A binder for this site on the acylphosphatase of Kipferlia bialata has to satisfy mixed chemistry. Strands display aromatic and aliphatic side chains beside an exposed glutamate, while a neighboring helix carries a cluster of positive charges.

The target sequence is: MQAAAFRVTGRVQGVWMRKYTREAALKNGAKGYVENMPDGSVAGWAMCDAEGLSHFEAFLHEGSPGARVETVEMEPMTDTGILYILC

The starting antibody Fv is: VH: EVQLVESGGGLVQPKGSLKLSCAASGFTFSNYFMNWVRQAPGKGLEWVARILNKLFNYATYYADSVKDRFTISRDDSQSMLYLQMNNLKTEDTAMYYCVREEHIPGYNLDARYLDYWGQGTLVTVSA VL: DIQMTQSTSSLSASLGDRVTISCRASQDIDDALNWYQQKPDGTVKVLIYYASELQSGVPSRFSGSGSGTDYSLTISNLEQEDIATYFCQQSESDLGTFGGGTKLEIK

Numbering runs sequentially along each chain, without an antibody numbering scheme. All interfaces here are predicted, and every change in binding is computed rather than measured.

At the outset, heavy CDR-H2 lies against the target's strands, CDR-H3 reaches between strand and helix, and acidic residues from both chains meet target R18 and R22. Each variant is compared with the parent, the best design up to that point.

The modeled complex suggests that heavy L109W leaves binding about the same. The CDR-H3 leucine sits against target T21, R22, A25 and the strand from G32 to V34. Tryptophan keeps these neighbors, extends to target F6, A30, K31, A46 and F56, and hydrogen-bonds to the A30 backbone. The broader contact brings no clear gain, so the parent stays.

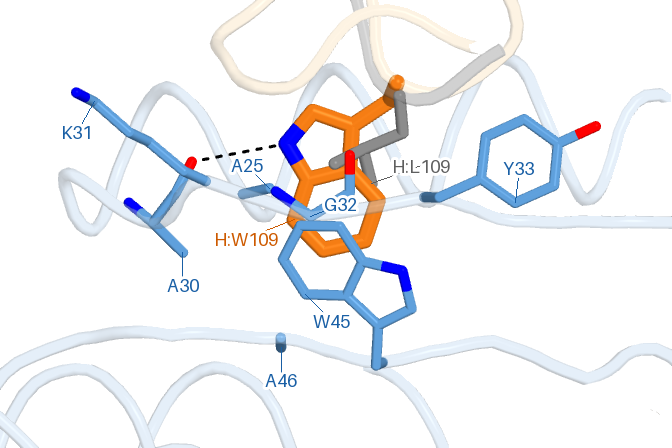
Heavy L109W near target A25, A30 and Y33, with the old side chain gray, the new one orange and target residues blue. Here and below, any dashes link polar atoms that lie close in one sampled model; only those that persist from model to model count as bonds in the text.

Heavy N53H+L55F, in CDR-H2, raises predicted binding. Heavy 53 only grazes target I82 as either residue. At heavy 55, leucine touches target W45 and M77, while phenylalanine also reaches A5, G44 and I82. A flat, nonpolar ring plausibly fills this hydrophobic patch better, although neither substitution is tested alone. This variant becomes the parent.

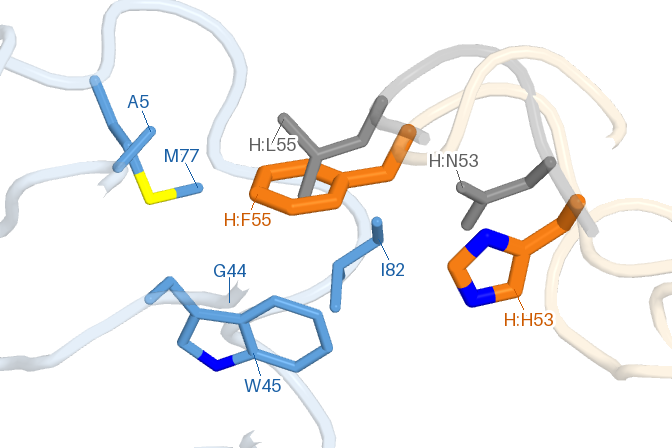
Heavy N53H+L55F beside target A5, G44, W45, M77 and I82.

Swapped into the parent, heavy F33I+F56Y severely impairs modeled binding. Heavy 33, in CDR-H1, still contacts target Y33 as isoleucine. Tyrosine at heavy 56 keeps target Y33, M37, A43 and G44 but loses E35 and W45. Its hydroxyl may fit poorly against the strands, or the loss of the ring at heavy 33 may be responsible. Both are discarded.

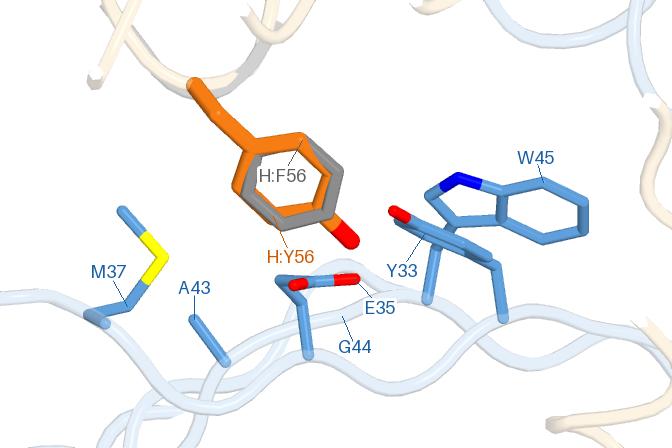
Heavy F56Y among target Y33, E35, M37, A43, G44 and W45.

If heavy F55Y is introduced, the prediction is much weaker binding. Tyrosine gains a hydrogen bond to target D79 and keeps M77 and I82, but gives up A5, G44 and W45. The hydroxyl seems to draw the ring out of its hydrophobic seat, a poor trade for one polar bond. Phenylalanine stays.

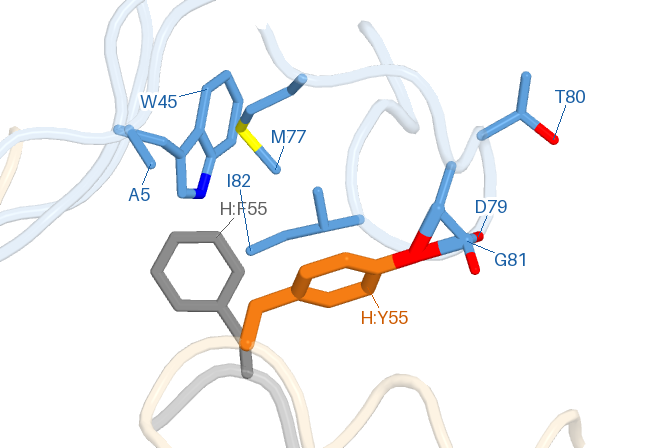
Heavy F55Y with target A5, W45, M77, D79 and I82.

The model suggests that heavy Y107N makes little difference to binding. The CDR-H3 tyrosine rests on target K31, whereas asparagine only brushes L26 and K31. That ring apparently contributes little in this parent, which is retained.

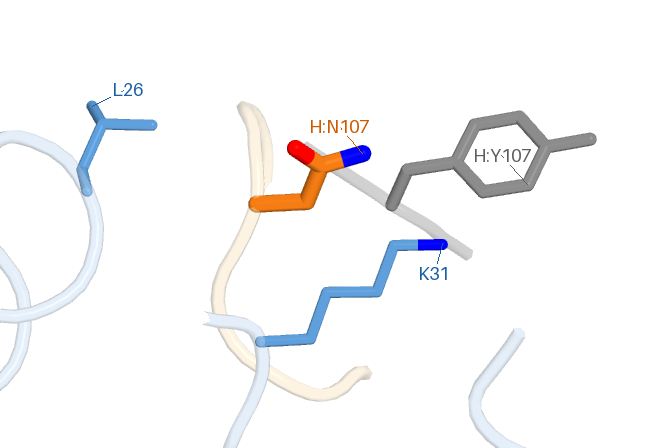
Heavy Y107N near target L26 and K31, with the old binder superposed on the new pose.

Heavy L109W + light D31Y keeps predicted binding steady. In this parent the leucine has no stable target contact, and tryptophan again fills the space between helix and strands, bonding to the target A30 backbone. Light 31, in CDR-L1, makes no lasting contact as either residue. The contacts do not explain the lack of gain, and the pair is set aside.

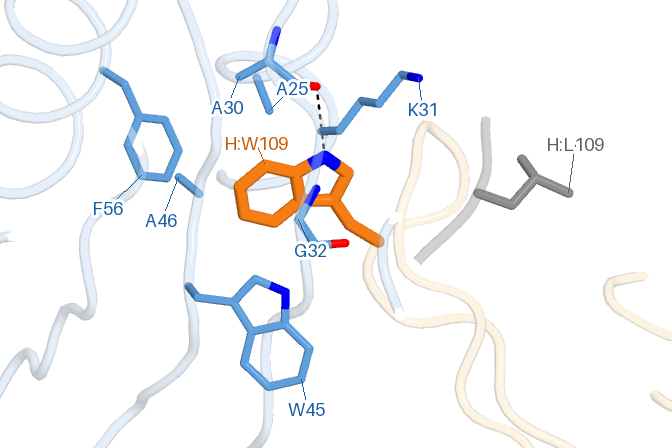
Heavy L109W near target A25, A30 and A46, with the old binder superposed on the new pose.

Placed in the parent, heavy N31F does not appreciably alter computed binding. The CDR-H1 asparagine skims target Y84, while phenylalanine lies against L83, Y84 and C87. Meanwhile heavy F56 loses target W45, so the new packing may be offset by a loss nearby. The parent stands.

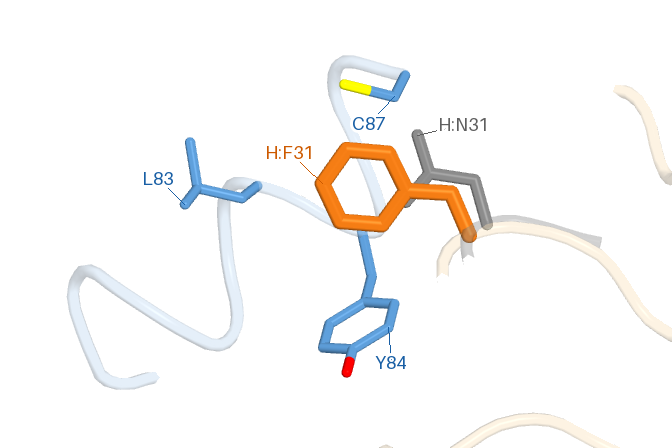
Heavy N31F beside target L83, Y84 and C87.

With heavy L109W+A111K, the predicted verdict is improvement. Tryptophan makes the same extensive contacts as before, and heavy D110 now packs against target R18. Heavy 111 has no steady target contact as alanine or lysine. Since L109W brought no gain in earlier variants, lysine may help indirectly, perhaps by shaping CDR-H3, but it is never tested alone. Both substitutions enter the parent.

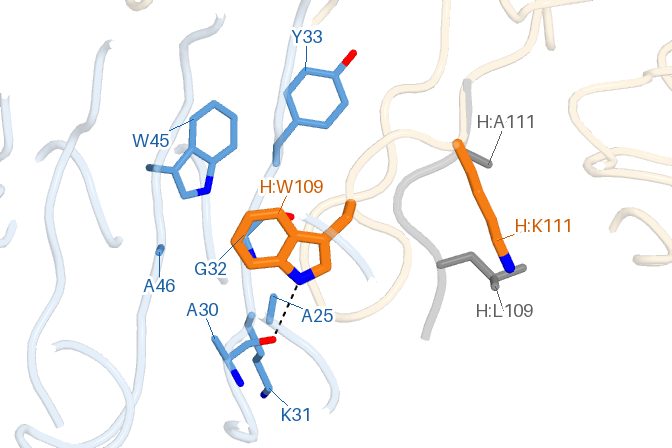
Heavy L109W+A111K with target A25, A30, G32 and Y33, the old binder superposed on the new pose.

The modeled complex indicates that heavy W109G+D110S loosens binding. Glycine gives up the tryptophan's packing and hydrogen bonds, and serine cannot keep the aspartate's salt bridge to target R22. The pose shifts, and light D30 also loses its bridge to R22. Lost bulk and lost charge could each contribute, and the variant is dropped.

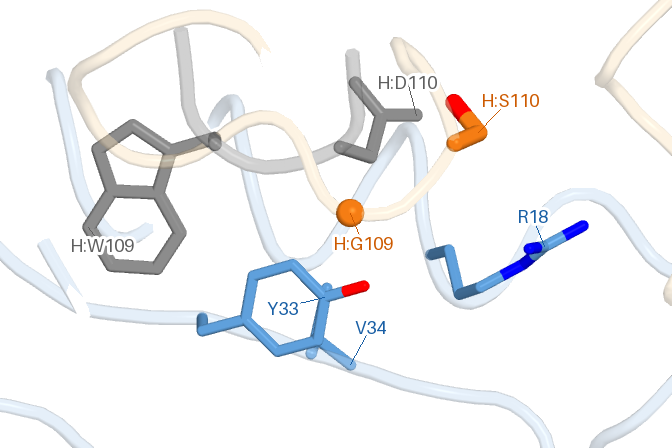
Heavy W109G+D110S near target R18, Y33 and V34, with the old binder superposed on the new pose.

Heavy F56L lowers predicted binding. Leucine retains target Y33, M37 and A43 but no longer reaches E35, G44 or W45, and neighboring heavy F55 slips off target A5 and G44. The two rings appear to work together, so hydrophobicity without the right shape falls short. Heavy F56 is kept.

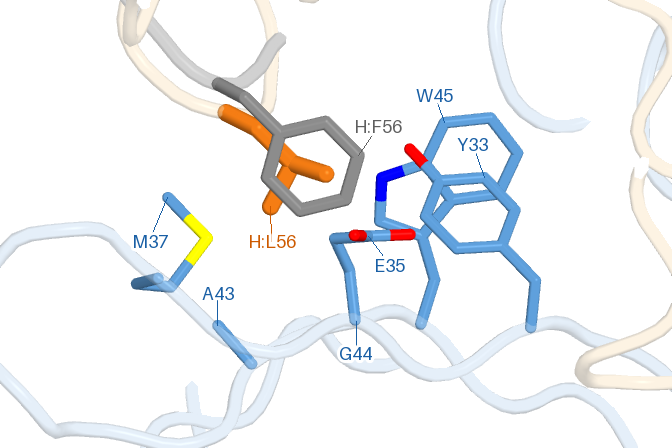
Heavy F56L among target Y33, E35, M37, A43, G44 and W45.

Added to the parent by itself, light D31Y has no clear effect on modeled binding. Neither side chain engages the target steadily. Adjacent light D30 loses its salt bridge to target R22, apparently at little cost. The substitution is not adopted.

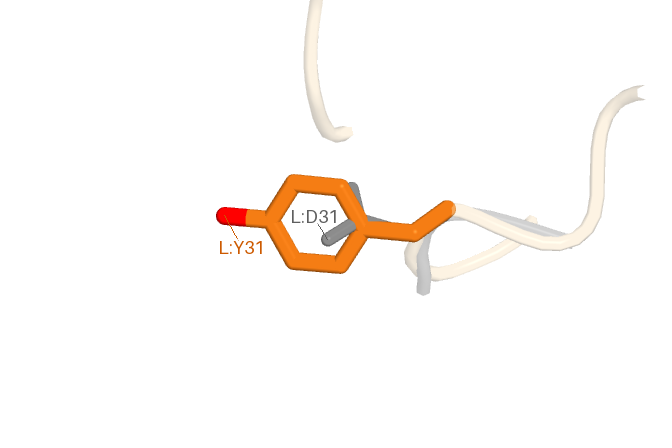
Light D31Y, with no target residue close enough to draw.

If heavy G106E + light D30E is introduced, binding is expected to stay about level. Heavy 106 trades a backbone hydrogen bond with target G32 for packing on K31. Light 30 loses target W16 but keeps its salt bridges to K19 and R22, suggesting that either acid can serve those charges. The parent is unchanged.

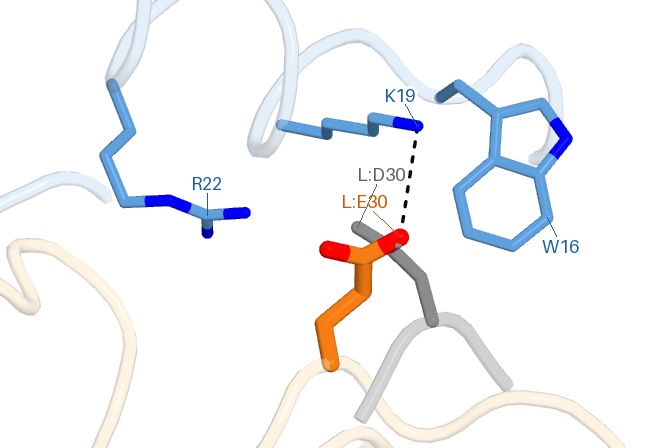
Light D30E beside target W16, K19 and R22.

The model suggests that heavy I104P tightens binding. Neither residue has a steady target contact, but the surrounding CDR-H3 gains some: heavy H103 with target W45, heavy P105 with C87, and heavy Y107 with G29. Heavy W109 does lose its backbone bond to target V34. Proline restricts backbone rotation and may hold the loop in a better-fitting shape. It is carried forward.

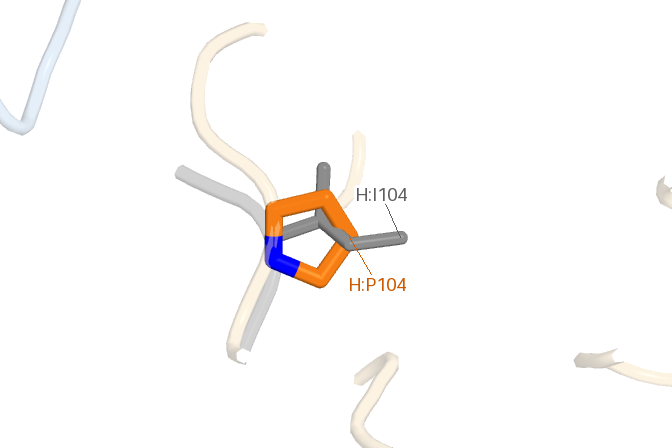
Heavy I104P, with no target residue near enough to show.

Heavy R112Y sharply lowers predicted binding. The arginine lies near target R18, a seemingly unfavorable pairing of like charges, and tyrosine makes no stable target contact. Yet with the swap, heavy F55, H103 and P105 lose target I82, W45 and C87, respectively. Arginine may therefore support the arrangement of the loops, and it stays.

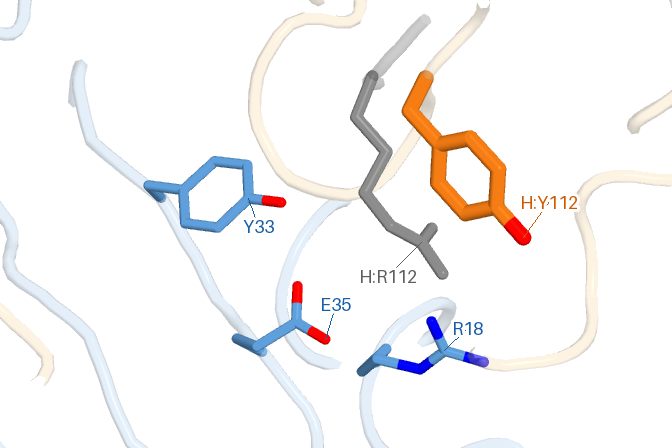
Heavy R112Y with target R18, Y33 and E35.

Swapped into the parent, heavy Y107F+R112M greatly impairs computed binding. Phenylalanine keeps target L26 but loses G29, A30 and K31. Methionine has no steady target contact, and the same packing on I82, W45 and C87 disappears as with R112Y. This recurrence points to the missing arginine, though Y107F may share the cost. The pair is rejected.

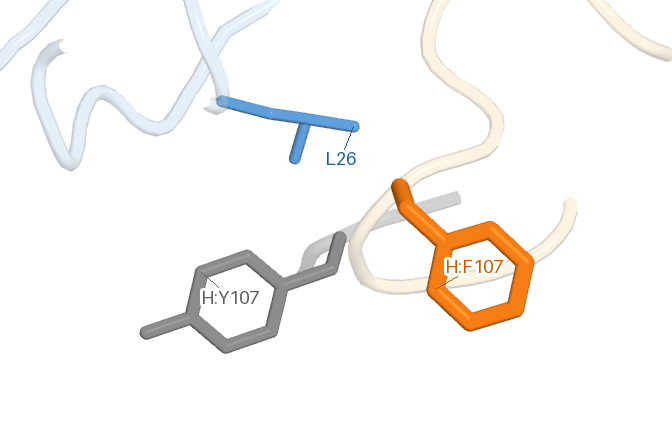
Heavy Y107F near target L26, with the old binder superposed on the new pose.

The best design overall carries heavy N53H+L55F+I104P+L109W+A111K and is predicted to bind far better than the start, with a confidently modeled interface.

Its sequence is: VH: EVQLVESGGGLVQPKGSLKLSCAASGFTFSNYFMNWVRQAPGKGLEWVARILHKFFNYATYYADSVKDRFTISRDDSQSMLYLQMNNLKTEDTAMYYCVREEHPPGYNWDKRYLDYWGQGTLVTVSA VL: DIQMTQSTSSLSASLGDRVTISCRASQDIDDALNWYQQKPDGTVKVLIYYASELQSGVPSRFSGSGSGTDYSLTISNLEQEDIATYFCQQSESDLGTFGGGTKLEIK

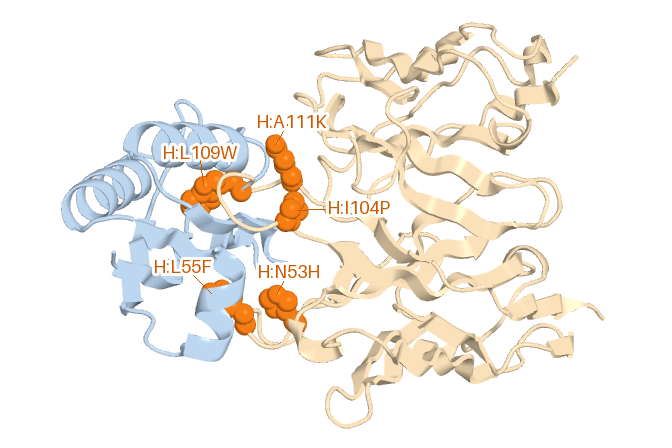
The final complex, with the target pale blue, the binder pale orange and side chains that differ from the start as orange spheres.

The predictions favor phenylalanine at heavy 55 and 56, covering the target's strands around Y33, M37, G44 and W45. They favor tryptophan at heavy 109, between helix and strands, when accompanied by heavy K111. The target's basic R18, K19 and R22 are met by acids at heavy 110, light 30 and light 92, while target E35 pairs with heavy R50. Heavy P104 and R112 seem to matter by positioning their neighbors. The changes to avoid are a hydroxyl on the heavy 55 ring, leucine at heavy 56, heavy F33I with F56Y, stripping heavy 109 and 110 together, and replacing heavy R112 merely because it sits near a like charge.